# Mutating a nanobody against a MerR regulator

The target is a DNA-binding transcriptional MerR regulator from Actinomycetes.

Target sequence: MKSTGEMSIGEIAERFGLATHVLRHWESMGLLSPARAEGRWRVYGEGDVYRVAIILRARDAGLSLERIREMVTAQDPAVRAEVLQGQLSELRARLARIQASIDLLECALSCDHDDFTQCAHFQADLAERVSGIGWSAVQ

Starting nanobody, numbered sequentially along the chain: QVQLVESGGGLVQSGDSLRLSCTASGRILSIIIIGWYRQAPGKRRELVADIIFNDRTNYADSVKGRFTISRDNTKDTVYLQMNSLKPEDTAVYYCNALILFDPESYWGKGTQVTVSS

A model of the two together, with the target as the first chain:
């Protein structure tokens, strides 16, 4: 008999819209450590709900499961900060590249020429962006 | 830190509807689960409904089909639409949030809902 607040693997999976094999995979990776009822059956409590929610939120922010494991299993808070800081830097770089692409398209759309590649505004804007990010970043 | 303020409670008759509001302030981007609990006199506080950051919702069996939780991110507000109210729904309703990297939950002060027969 389950105590109040305990969930089966099926129940916690349904709560978060996950397949049960996803939760088993996360357990095998060390991301979850549910208790065992009567020595056999997994039971999930409030701490497990919190952990599943963190994993989902971090995946939404683009962290790999391995980076999430490092973050949630580390005893030193500096490891968590390092993982988060690294992902923040990656997202900011991606945002800058996306913004540059948006600006380029808006420039191209506002050009009066029949062939926008001949537009001085477009060519100047393109040259500025390429010099700022280098050809290897374009790949 | 997150602060939660509930409103919308009151006295209604069986079969009526009410809408509760919970407005969040502070570090609201840290909220990963937000929802509603209720506590009737002499009973334990129980989950009514919640919504996670990706908009997936959960409901207690006793309210499924009658209650709807929703979120308006432009107002930082979570709503509980309560239809077909019954005397058994009489309770103090509390807004509750769980936030990232702080396993302690945050609670509002509660709003009374009373359903007369």
């Amino acid at each position: 008999m389950k105590s109040t607040g305990e969930m089966s693997i099926g129940e916690i999976a349904e709560r978060f819209g996950l397949a049960t094999h996803v939760l088993r995979h996360w357990e095998s990776m060390g991301l979850l450590s549910p208790a065992r009822a009567e020595g056999r059956w997994r039971v999930y409590g409030e701490g497990d709900v919190y952990r599943v929610a963190i994993i989902l939120r971090a995946r939404d922010a683009g962290l790999s499961l391995e980076r999430i494991r490092e973050m949630v299993t580390a005893q030193d808070p500096a490891v968590r900060a390092e993982v988060l800081q690294g992902q923040l830097s990656e997202l900011r770089a991606r945002l800058a590249r996306i913004q540059a692409s948006i600006d380029l398209l808006e420039c191209a759309l506002s050009c009066d020429h029949d062939d926008f590649t001949q537009c001085a505004h477009f060519q100047a804007d393109l040259a500025e962006r390429v010099s700022g990010i280098g050809w290897s970043a374009v790949q | 830190q997150v602060q939660l303020v509930e409103s919308g409670g009151g006295l209604v008759q069986s079969g009526d509807s009410l809408r509760l509001s919970c407005t969040a302030s502070g570090r609201i981007l840290s909220i990963i689960i937000i929802g509603w609990y209720r506590q009737a006199p002499g009973k334990r506080r129980e989950l009514v409904a919640d919504i996670i950051f990706n908009d997936r919702t959960n409901y207690a069996d006793s309210v499924k089909g009658r209650f709807t939780i929703s979120r308006d991110n432009t107002k930082d507000t979570v709503y509980l639409q309560m239809n077909s109210l019954k005397p058994e729904d009489t309770a103090v309703y509390y807004c509750n949030a769980l936030i990232l990297f702080d396993p302690e939950s945050y609670w509002g002060k509660g709003t009374q809902v009373t359903v007369s027969s």

Every structure and binding effect described here is computed, not measured.

Step 1. I33H/F53G is predicted to be strongly deleterious. In the starting design, our first reference, CDR1 residue I33 rests against target A53, while F53 in CDR2 lies across L56, R57 and D60 on the same target helix. Histidine brings polarity to a nonpolar contact, and glycine removes the ring altogether. Either could explain why the variant has no reliable pose.

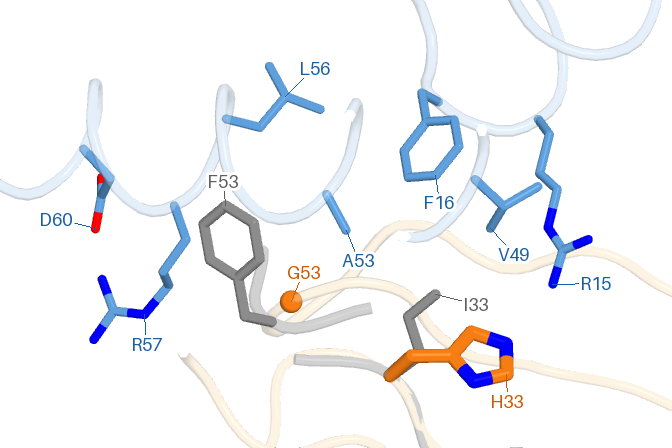
F53G and I33H laid onto the reference pose near target A53, L56, R57 and D60, with old side chains gray, new ones orange and target residues blue. In every panel, a dashed line is a polar contact in that particular model; the description keeps to bonds found in a majority of the models.

Step 2. I32D/R56W also scores far below the start. Binder I32 in CDR1 packs against target Y50, A53 and R57, a contact that probably favors a hydrocarbon over a carboxylate. Binder R56 in CDR2 hydrogen-bonds to the backbone of target E14 and R15 and lies along F16 and G17. Tryptophan lacks arginine's flexibility and multiple donors, and the variant cannot be placed with confidence.

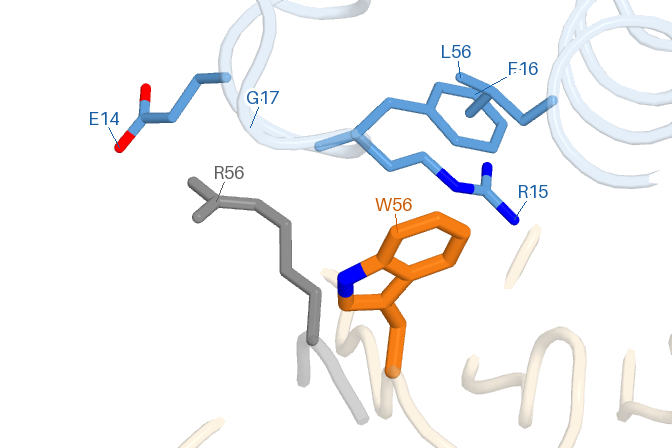
R56W beside target E14, R15, F16 and G17.

Step 3. F53Q/R56H/P103F ranks much lower, with no dependable binding mode. The nanobody trades its ring at 53 for a polar amide and shortens its hydrogen-bond donor at 56. P103 in CDR3 only grazes target Y50, so the two CDR2 mutations are the likelier culprits, though the three cannot be separated.

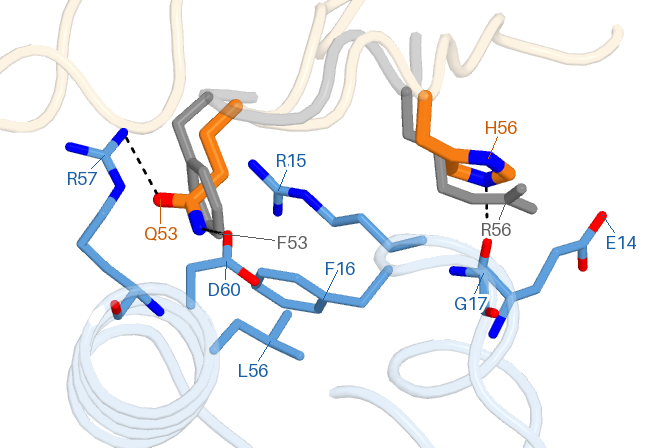
R56H and F53Q with target E14 to G17, L56, R57 and D60.

Step 4. N58Y/L98Y is predicted to be beneficial and becomes the reference. In CDR2, Y58 gives up the asparagine's hydrogen bond to the target R15 backbone but packs against both E14 and R15. In CDR3, Y98 keeps the leucine's contact with target Y50 and adds a hydrogen bond to E46. Binder framework residues Y37 and L47 now engage target R15, and binder I32 reaches I54, although binder R56 loses its bond to the R15 backbone and F101 leaves target M71. Broader packing plausibly outweighs these losses, but neither tyrosine can be credited alone.

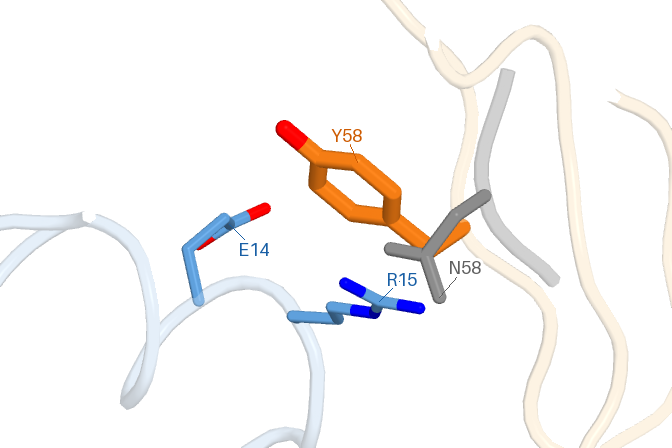
N58Y next to target E14 and R15.

Step 5. F53Y/F101L/E104H scores below the new reference. Binder Y53 looks promising, as it retains the phenylalanine's packing and hydrogen-bonds to target D60 and the L56 backbone. In CDR3, L101 keeps the backbone bond to target Y50 but loses the ring's contact with R80, and position 104 makes no lasting contact either way. The lost packing may be the cost, or the new hydroxyl may not repay the water it sheds.

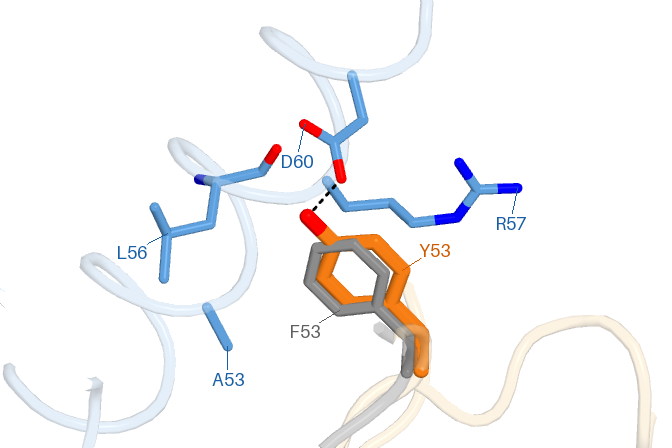
F53Y against target A53, L56, R57 and D60.

Step 6. For D50E/R56F, the prediction is strongly deleterious. Binder D50 in CDR2 forms a salt bridge with target R15, and glutamate keeps the charge but may hold it at the wrong distance. Phenylalanine at 56 cannot replace the arginine's hydrogen bond to the target E14 backbone. No trustworthy pose emerges to show which matters more.

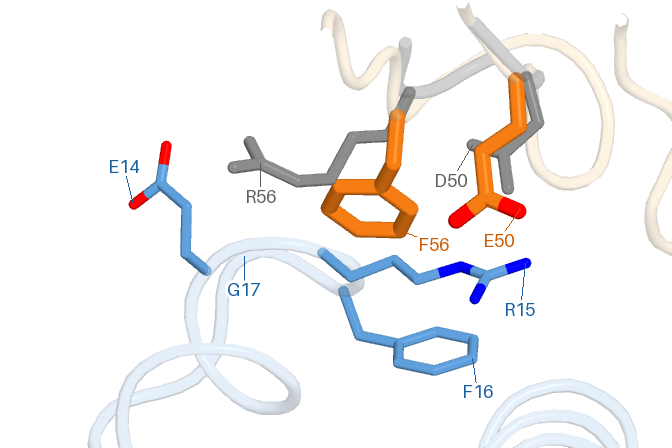
R56F and D50E laid onto the reference pose beside target E14, R15, F16 and G17.

Step 7. L29S/I52L ranks higher and is carried forward. Position 29 in CDR1 has no steady contact with the target before or after, and L52 in CDR2 packs against target F16 just as isoleucine does. The only addition is an unpromising one, with binder D61 near the like-charged target E14. The contacts do not explain the gain.

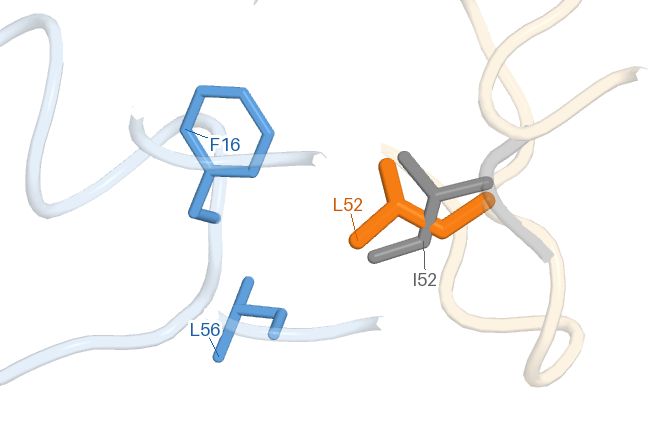
I52L near target F16 and L56.

Step 8. F53Y/Y98I falls far below the reference. Binder Y53 makes the same extra hydrogen bonds as in step 5. I98 still touches target Y50 but loses the tyrosine's contact with V49. Elsewhere, binder I32 leaves target Y50, and binder Y37 and L47 let go of R15. Binder R56 and F101 regain the contacts lost in step 4, so the interface partly returns to its starting arrangement. This suggests that Y98 helps seat the nanobody, though F53Y may share the blame.

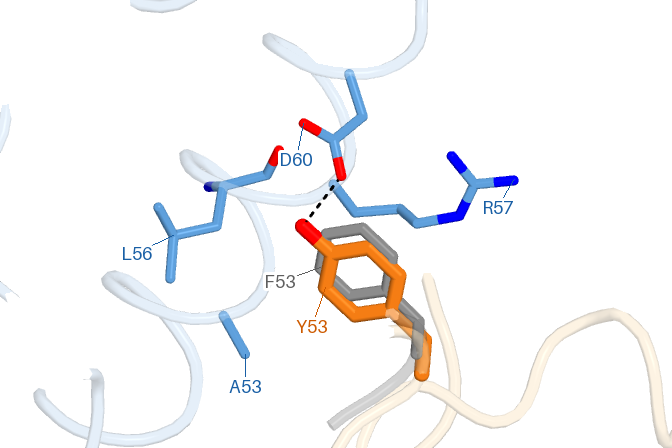
F53Y alongside target L56, R57 and D60.

Step 9. T57P/S105H is predicted to be roughly neutral, so the reference stays. Position 57 in CDR2 remains out of steady contact, while H105 in CDR3 gains a hydrogen bond to target E46, and the backbone of binder I99 gains one to Y50. Binder R56 swaps a backbone partner, target F16 for R15, and binder Y37 and L47 lose hold of R15. The gains and losses appear to cancel.

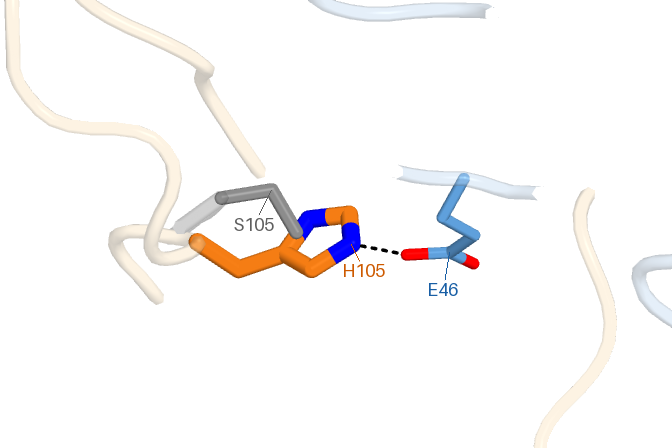
S105H and target E46.

Step 10. F53D/I99W/P103A scores much lower and yields no convincing pose. Aspartate replaces the binder's ring at 53 with a negative charge near target L56 and D60, probably a poor match for both. In CDR3, tryptophan adds bulk where I99 just brushes target Y50, and alanine trims the proline that packs against that same tyrosine. All three could contribute.

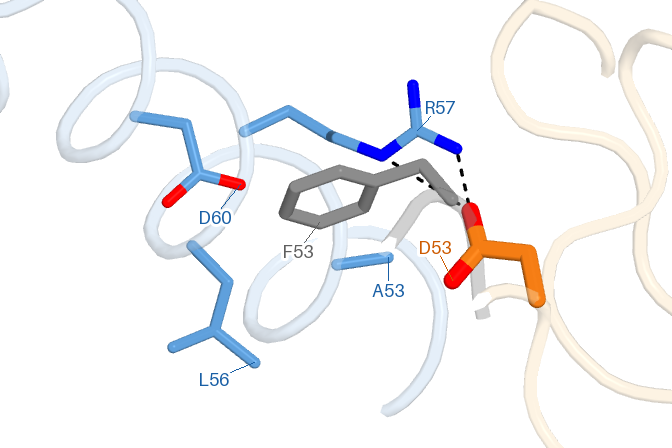
F53D near target A53, L56, R57 and D60.

Step 11. I33L/L100T/P103E scores above the reference and replaces it. Binder L33 keeps the isoleucine's contact with target F16 but drops A53. In CDR3, L100 only skims target Y50, I54 and R57, whereas the smaller T100 settles against I54. E103 packs on target Y50 as the proline does, and binder D102 loses its backbone bond to that residue. A snugger fit at 100 or a more polar loop might help, but the contacts offer no clear explanation.

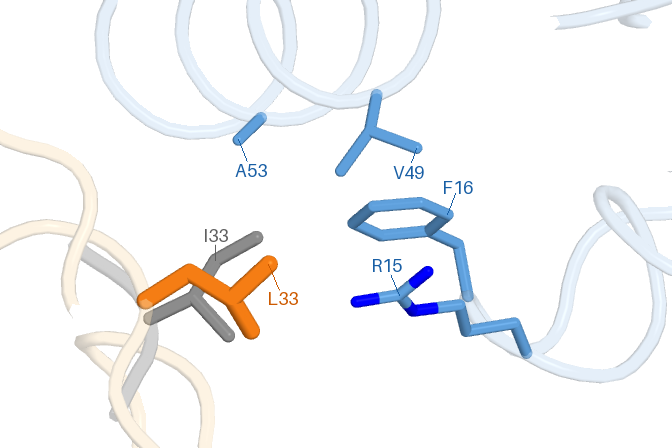
I33L among target R15, F16, V49 and A53.

Step 12. I32V/L33I is predicted to be deleterious. Valine is just one carbon shorter than isoleucine, yet binder position 32 loses target Y50 and I54, keeping only A53 and R57. Binder I33 recovers target A53, F101 reaches M71, and D102 regains its bond to Y50. These additions apparently do not compensate for the thinner packing at 32, although undoing I33L may carry its own cost.

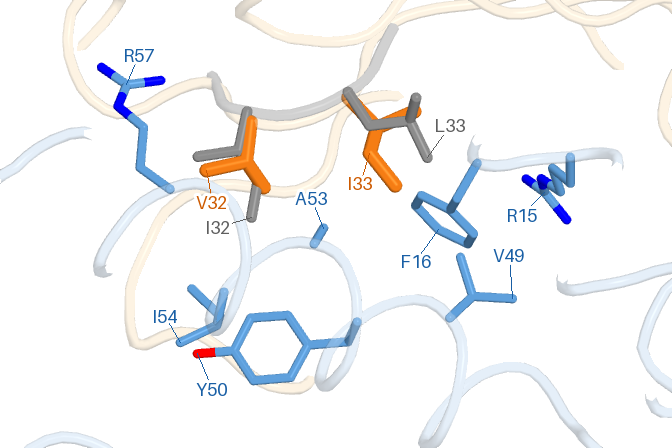
I32V and L33I with target F16, Y50, A53, I54 and R57.

Step 13. Y98N/T100V/E103V ranks lower too. In the reference, binder Y98 hydrogen-bonds to target E46 and packs against V49 and Y50, whereas the short asparagine hardly reaches Y50. V100 preserves the contact with target I54, but V103 makes only glancing contact with Y50, and binder L33 slips off F16. As in step 8, losing the ring at 98 is a plausible cause, without being isolated.

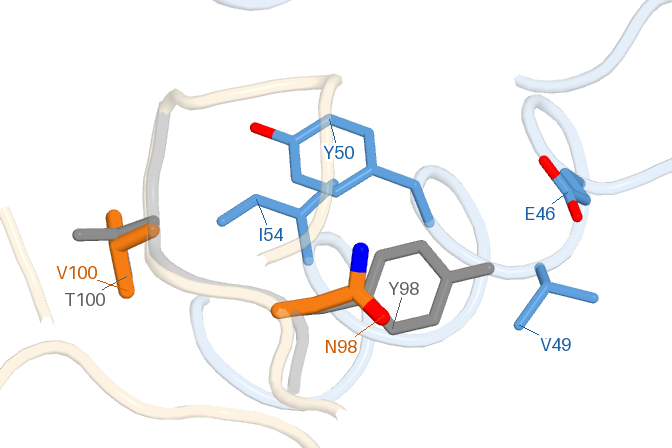
Y98N and T100V facing target E46, V49, Y50 and I54.

Step 14. L52Y/I99T is predicted to be highly deleterious. Binder Y52 leaves target F16 for A53 and L56 and hydrogen-bonds to the backbone of A53 and R57. Position 99 remains marginal. Farther away, binder I32 loses target Y50, and F101 loses both its bond to Y50 and its packing on R80. The tyrosine may be too large here, making local contacts while displacing the rest of the interface.

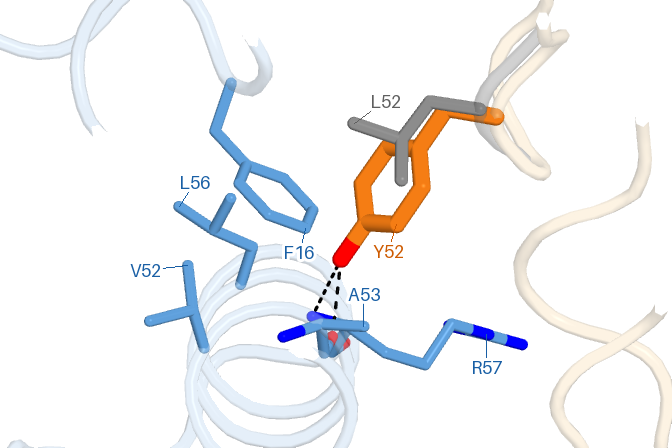
L52Y among target F16, A53, L56 and R57.

Step 15. F53I/Y58I/S105D lands far below the reference, and its placement is uncertain. Branched isoleucines replace two flat binder rings, one covering target L56, R57 and D60 and the other E14 and R15. Hydrophobicity alone may not substitute for their shape. Aspartate at 105 could also repel target E46, which histidine reaches in step 9.

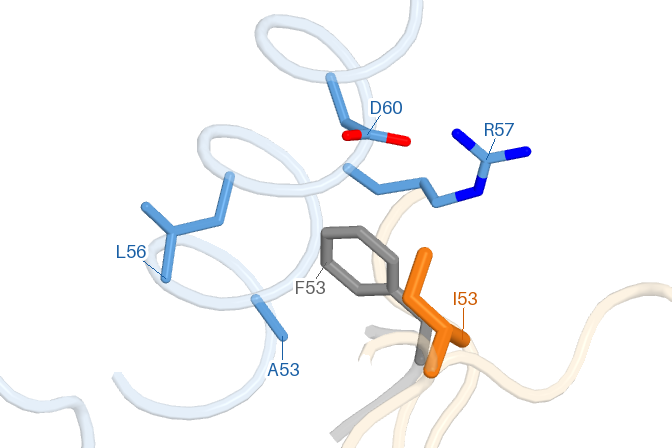
F53I laid onto the reference pose by target L56, R57 and D60.

Step 16. D50G/R56S ranks far lower, again without a credible pose. Glycine deletes the binder's salt bridge to target R15. Serine is probably too short to reproduce the arginine's bonds to the backbone of target E14 and F16, or its packing along F16 and G17. Together they strip away much of the polar grip on this end of the target helix.

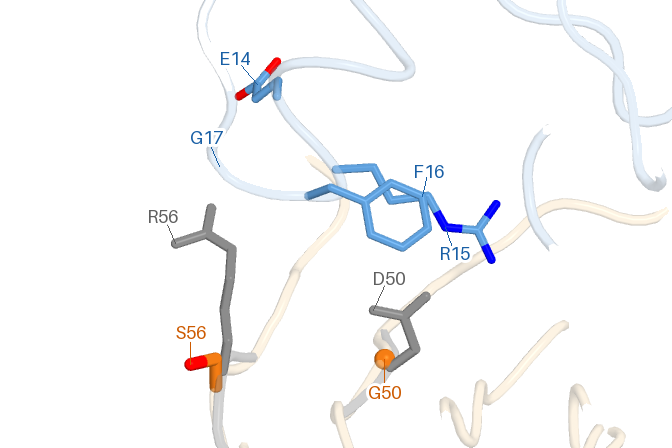
R56S and D50G laid onto the reference pose near target E14 to G17.

Step 17. L33D/E103M/S105K is predicted to be strongly deleterious, with no well-defined complex. Aspartate puts a charge where binder L33 meets the ring of target F16, which is the most obvious suspect. Methionine replaces the glutamate lying against target Y50, and lysine replaces a serine with no steady contact. Their separate effects are unknown.

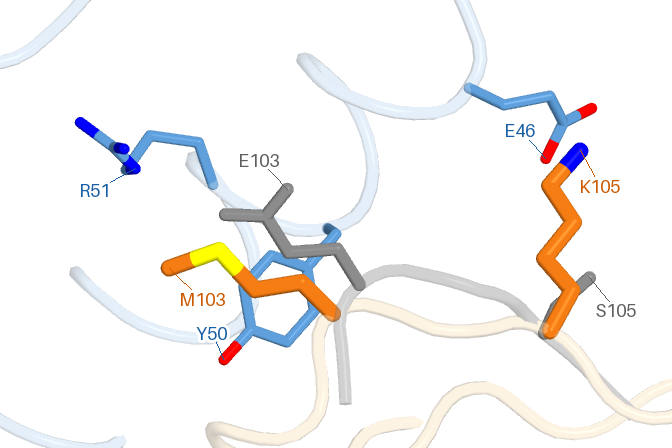
E103M and S105K laid onto the reference pose near target E46, Y50 and R51.

The best design is the one from step 11, which carries L29S/I33L/I52L/N58Y/L98Y/L100T/P103E. It ranks far higher than the start, and its interface is predicted with confidence.

Final sequence: QVQLVESGGGLVQSGDSLRLSCTASGRISSIILIGWYRQAPGKRRELVADILFNDRTYYADSVKGRFTISRDNTKDTVYLQMNSLKPEDTAVYYCNAYITFDEESYWGKGTQVTVSS

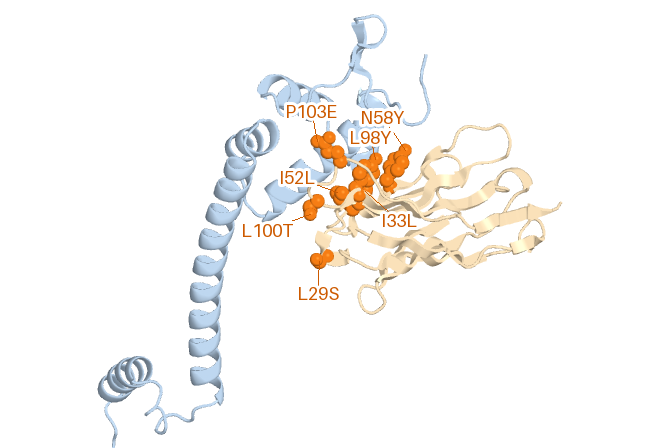
The final complex, with the target pale blue, the binder pale orange and side chains that differ from the start as orange spheres.

So what does this target want? Since mutations always come in groups, the preferences at single positions are inferences. Around target E14 to G17, the predictions favor precise polar contacts backed by packing. Binder D50 pairs with target R15, R56 bonds to the target backbone, and Y58 covers E14 and R15. The nanobody framework helps, with Y37 and L47 on target R15 and K64 paired with E14. Target F16 is best met by leucines at binder positions 33 and 52.

Along the target helix from E46 to D60, the predictions favor well-fitted nonpolar and aromatic side chains. Binder I32 spans target Y50, A53, I54 and R57, and F53 lies over L56, R57 and D60. Binder Y98 supplies a ring for target V49 and Y50 and a hydroxyl for E46, while F101 bonds to Y50 through its backbone and packs against R80 and L84. Polar residues are accommodated at binder positions 100 and 103.

The predictions argue against replacing binder D50, F53 or R56, shrinking I32, Y98 or F101, placing a charge at 32 or 33, or putting a bulky ring at 52. They also give little reason to trade packing for hydrogen bonds: tyrosines at 52 and 53 each add bonds, yet every design containing them ranks lower than its reference.